# Minibinder mutations against a ribosomal subunit interface protein

The target was the ribosomal subunit interface protein from Candidatus Woesebacteria.

Target sequence: MKIDIKTKDLEITEYIQKLVQKKLVSKIDRVTKNLTDDEKKATLRLKKRSRWGFRVNLSMWLPGKHHIFSEEIHKDLQSALVNLREEVISQIKEYKEKHNK

Starting binder sequence: SEEEERRLEAQVRRMKNDLKERIFAAASGELLEALGDAMMENTPREAIAALERVRRRVEELEQ

This is the structural model for those sequences.
């Protein structure tokens, strides 16, 4: 997929890019193998909250003008990304059911 | 206060959900990006101000 990563109050490090690839992107790609990277574009936003935790959100576009949006808050970034992934995959499954009856 | 903070956070969630549904209906990628950006604000008051700006753009599109 094509993913743009935006941040607030944290820097995009190679560790964060690899974590996003491993915990989010690769898993979404597995459930969207029939789509090209141009057909599954997303923006991921990551914010470090003041003392504790992270806020993340994802906006994603699929064929047929279908949009996905989800957000999560968690004390650690990996868990926030995993929870975000599960919600996004759930919405992808709903999209697939509507287009593949 | 903590009570005010909770009320403002609830308002943020309500505005976000309403605008999300309207943006999905309008199929506007640009406004979806603006919604995502608005949710990145540091405080509930800043988020509400950003969401109000998104709402005005949604209302103009719906006309």

All structures and binding effects described here were computed rather than measured.

## The binder's helices and the target's strands

Design 1 applied A27Y+E33L+G36E to the starting binder, the initial baseline. Binder A27 had rested on target K65, and G36 had formed a backbone hydrogen bond with target N57. Binder E33 had hydrogen-bonded to target T43 and S59, lain against W61, and held R45 through a salt bridge and a backbone hydrogen bond. With these mutations, predicted affinity fell sharply, and no reliable bound structure emerged. Leucine cannot make glutamate's polar side-chain contacts, and there may have been little room at position 36.

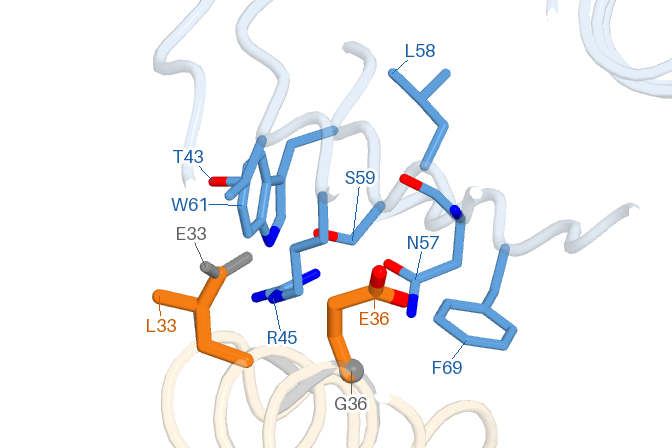
E33L+G36E overlaid on the baseline pose near target T43, R45, N57 and S59, with old side chains gray, new ones orange and target residues blue. Here and below, any dashes link polar atoms that lie close in one sampled model; the discussion ignores those that don't recur across predictions.

Design 2 introduced K16R+M39L. Binder K16 had lain against target F69 and paired with E71, while M39 had only grazed target K47, R55, N57 and E71. Predicted binding was better, and this design became the baseline. R16 kept the lysine's contacts despite sitting near the similarly positive target R55, and L39 settled against target F69 and E71. Binder M40 also reached target T7, while A27 loosened from K65. Leucine's fit against the aromatic ring plausibly helped, although the mutations were not separated.

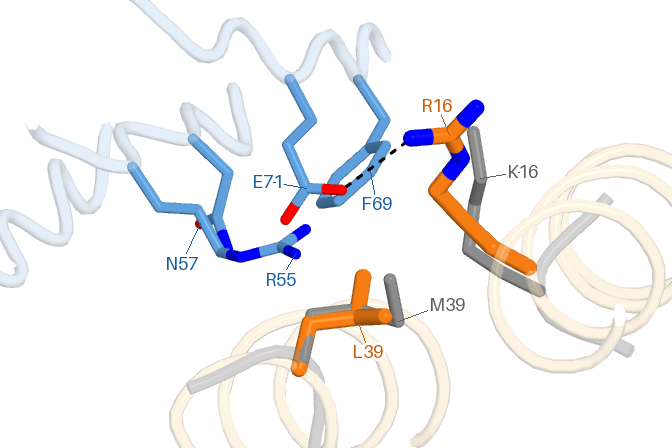
M39L+K16R with target R55, N57, F69 and E71.

Design 3 combined G29L+G36I+E41Q. Binder G29 had only brushed target W61 and H67, while G36 and E41 had made backbone hydrogen bonds with target N57 and K47, respectively. Relative to the baseline, the mutations greatly lowered predicted affinity, leaving the binder's placement uncertain. As in design 1, a side chain at position 36 may have held helix 2 away from the target's strands.

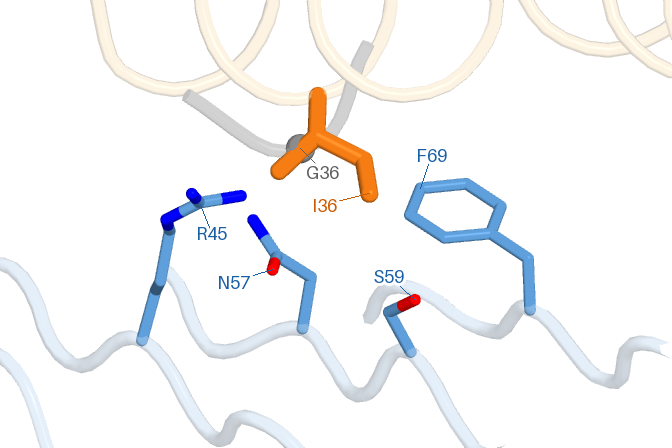
G36I with target R45, N57, S59 and F69.

Design 4 carried S28N+E33D+L39M. Binder S28 had skimmed target H67, E33 had bonded to T43, R45 and S59, and L39 had contacted F69 and E71. Modelled affinity dropped steeply. N28 remained peripheral, D33 kept target R45 and S59 but lost T43, and M39 lost F69. Binder R16 also left target F69, and a salt bridge from binder E9 to target R55 disappeared. Aspartate's shorter reach and the thinner cover over F69 were both plausible causes.

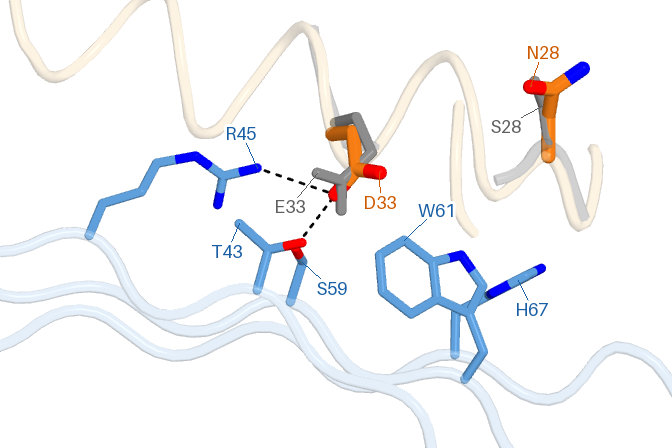
E33D+S28N with target T43, R45, S59, W61 and H67.

## The binder's loops and the target surface around F69

Design 5 introduced A26L+A27G+N42D. Binder A26 had no lasting target contact, A27 lay at the fringe of target K65 and H67, and N42 at the fringe of K8, D9 and K47. Predicted binding was essentially unaffected, and the baseline was retained. L26 stayed off the interface, G27 made a backbone hydrogen bond with target H67, and binder M40 lost target T7. D42 formed a salt bridge with target K8 but approached the negative D9, so attraction and repulsion may have cancelled.

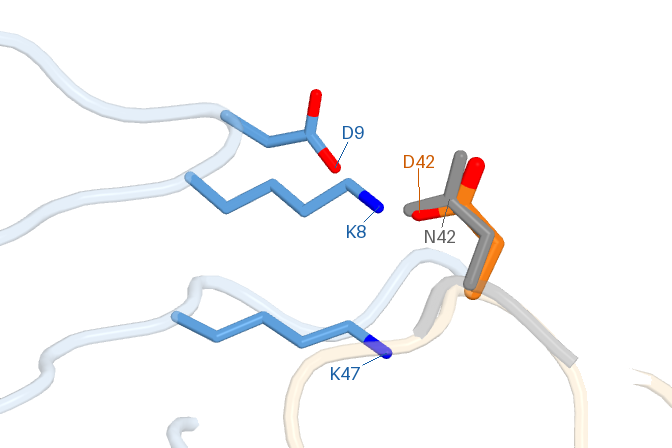
N42D with target K8, D9 and K47.

Design 6 tested E9W+L35M+L39Y. Binder E9 had paired with target R55, L35 had rested on F69, and L39 on F69 and E71. Against the baseline, these mutations cut predicted affinity substantially. W9 lay against target R55 without a salt bridge, M35 kept F69, and Y39 contacted R55 and E71 but not F69. Binder M40 also lost target L46. Tyrosine may have fitted the leucine's space poorly, though the lost charge pair could equally have mattered.

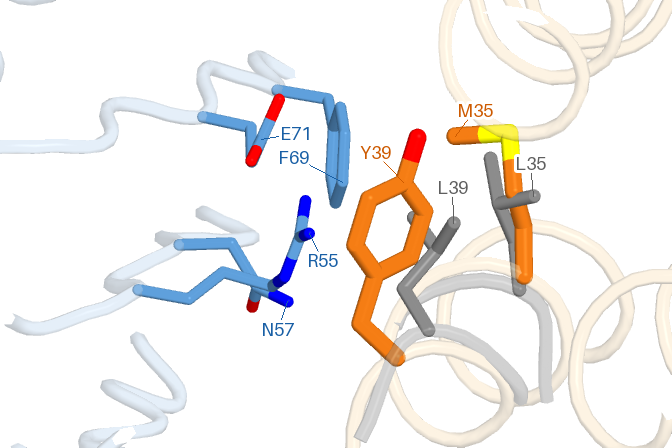
L39Y+L35M with target R55, N57, F69 and E71.

Design 7 combined R16N+K20L+M40E. Binder R16 and K20 had both touched target F69, with R16 also pairing with E71, and M40 had spread across target T7, K8, R45, L46 and K47. Computed affinity fell markedly, and the complex could not be modelled with confidence. Asparagine could not replace the salt bridge to E71. Glutamate, despite the positive charges nearby, was probably a poor substitute for methionine's nonpolar surface.

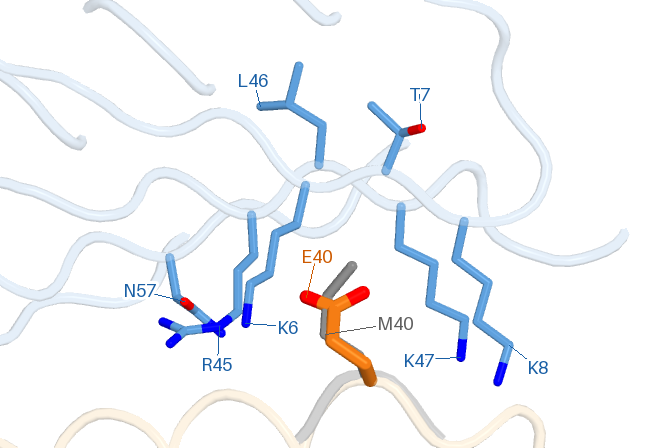
M40E overlaid on the baseline pose, with target T7, K8, R45, L46 and K47.

## Helix 1 and the edges of the interface

Design 8 introduced E5Y+K20R+A47Q. Binder E5 and A47 had made no persistent target contact, and K20 had lain against target F69. Predicted binding improved, making this the new baseline. Y5 hydrogen-bonded to target R49 and rested on R51, while binder E9 gained a salt bridge with R49. R20 stayed on target F69 and added hydrogen bonds to its backbone and to Q91, whereas Q47, in helix 3, only grazed target K47 and R55. The gain probably arose along helix 1, which now engaged the target's R49–R51 loop more fully.

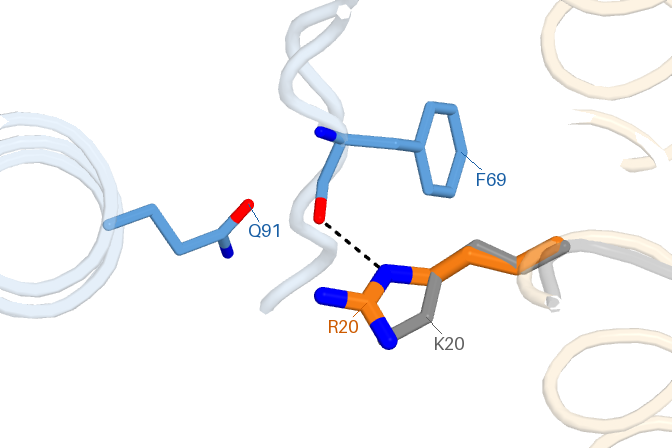
K20R with target F69 and Q91.

Design 9 applied A27G+N42D to this baseline. Binder A27 had contacted target K65, and N42 had lightly touched K8, D9, K47 and S50. The mutations kept predicted affinity near baseline and were not carried forward. G27 again bonded to target H67 through the backbone. D42 paired with target K8 and made a backbone hydrogen bond with K47, but remained close to D9. As in design 5, added polar contacts at the rim brought no clear benefit, perhaps because water competes for them.

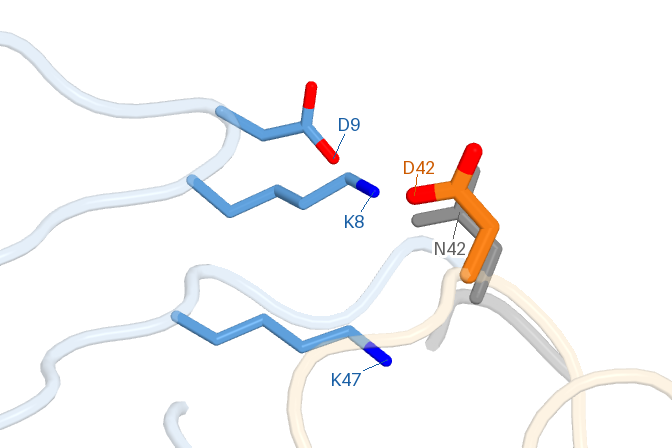
N42D with target K8, D9 and K47.

Design 10 carried E21D+F24L+E60A. Binder E21 and E60 had not engaged the target steadily, while F24 had covered target H67, I68 and F69. Predicted affinity climbed, and this design became the baseline. D21 and A60 stayed off the interface, L24 kept target H67 and I68 but not F69, and binder R20 lost its hydrogen bonds to F69 and Q91. The contacts did not explain the improvement.

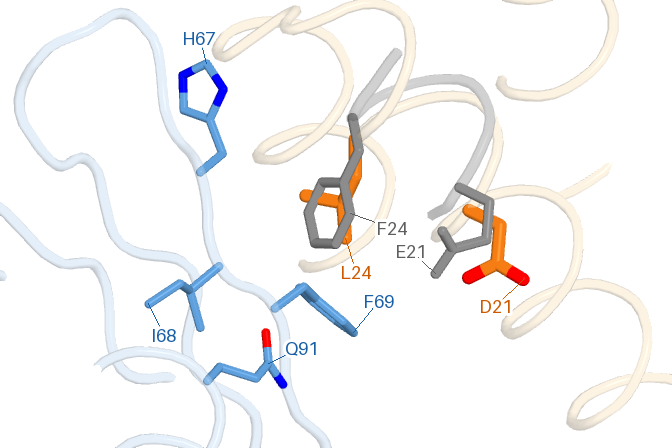
F24L+E21D with target H67, I68, F69 and Q91.

## Helix 2 and its surroundings

Design 11 tested A27Y+L32Y. Binder A27 had been in marginal contact with target K65 and H67, and L32 had nestled against S59, H67 and F69. Under these mutations, modelled binding was much worse. Y27 rested on target K65, and Y32 kept H67 and F69 but lost S59. The larger, more polar ring may have suited the leucine's site poorly, although A27Y, also present in design 1, could have contributed.

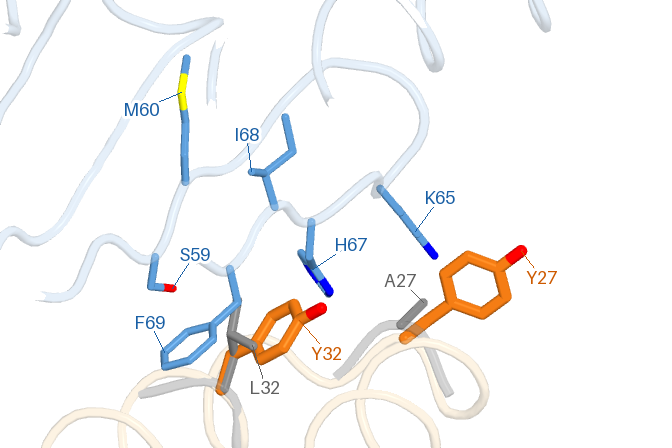
L32Y+A27Y with target S59, K65, H67 and F69.

Design 12 combined E33S+M40W+N42A. Binder E33 had bonded to target T43, R45 and S59, M40 had covered T7, K8 and R45–K47, and N42 had been peripheral. Compared with the baseline, the mutations strongly reduced predicted affinity and gave no dependable binding geometry. Serine lacks glutamate's charge and reach, and rigid tryptophan may not have fitted where flexible methionine did.

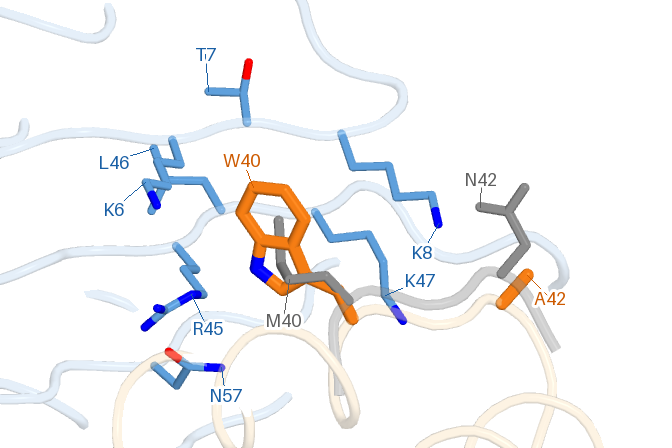
M40W+N42A with target T7, K8, R45, L46 and K47.

Design 13 introduced E2R+L39Q. Binder E2 had formed a salt bridge with target R51, and L39 had lain against F69 and E71. Expected affinity declined steeply, with no well-defined complex. Either mutation was a plausible cause: one set a positive charge opposite R51, and the other put a polar amide beside the ring of F69.

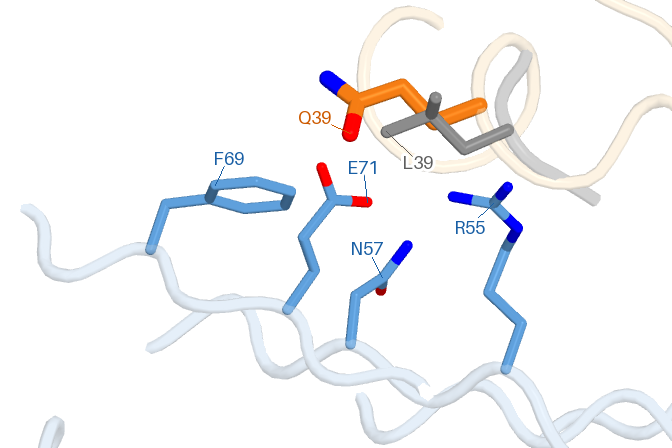
L39Q with target R55, N57, F69 and E71.

## Contacts with target R51 and E71

Design 14 carried Y5E+G29A+N42D. Binder Y5 had rested on target R51, G29 had skirted W61 and H67, and N42 had grazed K8, D9, K47 and S50. Predicted binding was far worse, and the binder shifted position. E5 and A29 made no stable target contact, while D42 touched target K47 and hydrogen-bonded to S50. Binder R20 gained contacts with target H67, but E2 and E9 lost their salt bridges to R51 and R49. Since designs containing N42D had previously held level, removal of the tyrosine may have released helix 1, though G29A could not be excluded.

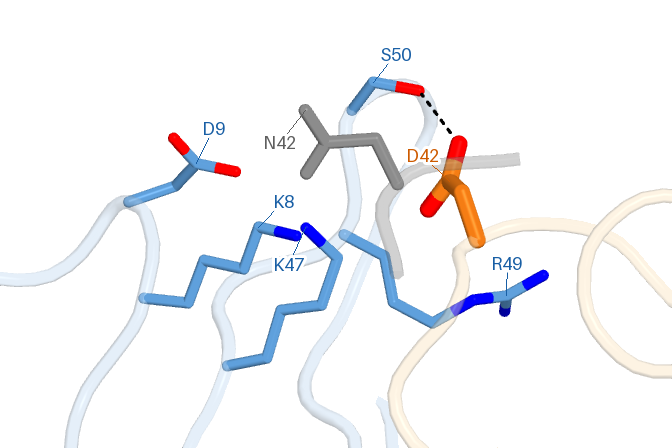
N42D with target K8, D9, K47, R49 and S50.

Design 15 combined R16K+E33F+M40W. Binder R16 had paired with target E71, E33 had bonded to T43, R45 and S59, and M40 had spanned T7, K8 and R45–K47. Relative to the baseline, the mutations sharply lowered predicted affinity, and no credible pose was obtained. Lysine had reached E71 in the starting binder, so the bulky aromatics at positions 33 and 40 were the likelier causes.

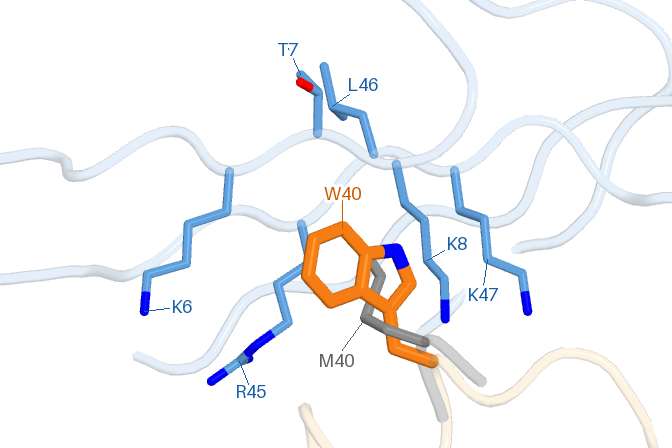
M40W with target K6, T7, K8, R45, L46 and K47.

Design 16 tested Y5H+R16H+Q47W. Binder Y5 had contacted target R51, R16 had paired with E71 close to R55, and Q47 had only brushed target K47 and R55. Predicted affinity dropped greatly, and the bound arrangement was unresolved. Histidine, shorter than arginine and mostly uncharged, probably could not sustain the E71 salt bridge, although the other mutations may have shared responsibility.

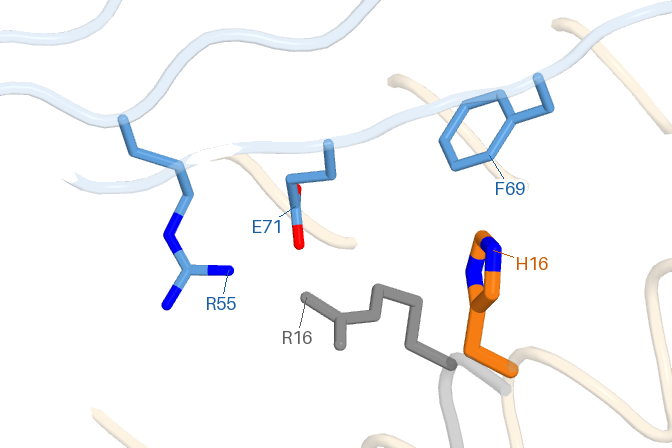
R16H with target R55, F69 and E71.

## The resulting complex

Design 10 was the best overall, with a confidently modelled interface and far better predicted binding than the starting binder. It carried E5Y+K16R+K20R+E21D+F24L+M39L+A47Q+E60A.

Final binder sequence: SEEEYRRLEAQVRRMRNDLRDRILAAASGELLEALGDALMENTPREQIAALERVRRRVEALEQ

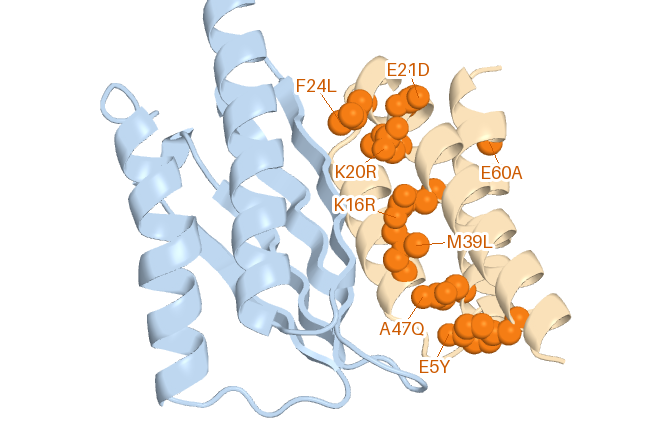
The final complex, with the target pale blue, the binder pale orange and side chains that differ from the start as orange spheres.

## What this target wants from a binder

Because mutations always came in groups, preferences at single positions remain inferences. The predictions favored helix 2 lying close against the target's strands, with binder G36 at target N57 and flexible, nonpolar M40 across T7, K8 and R45–K47. Leucines at binder positions 32, 35 and 39 covered target F69. Binder E33 bonded to target T43, R45 and S59, while the acidic D37 paired with K6 and R45, and E41 with K8.

On helix 1, the predictions favored E2, Y5 and E9 facing the target's positive R49–R51 loop, a long positive side chain at position 16 for target E71, R20 against F69, and L24 against H67 and I68.

They argued against replacing binder E33 or L39, enlarging G29 or G36, placing tryptophan or glutamate at 40, placing tyrosine at 27 or 32, and removing the charge at 16 or reversing it at 2. Extra polar contacts from loop positions 27 and 42 offered no predicted gain.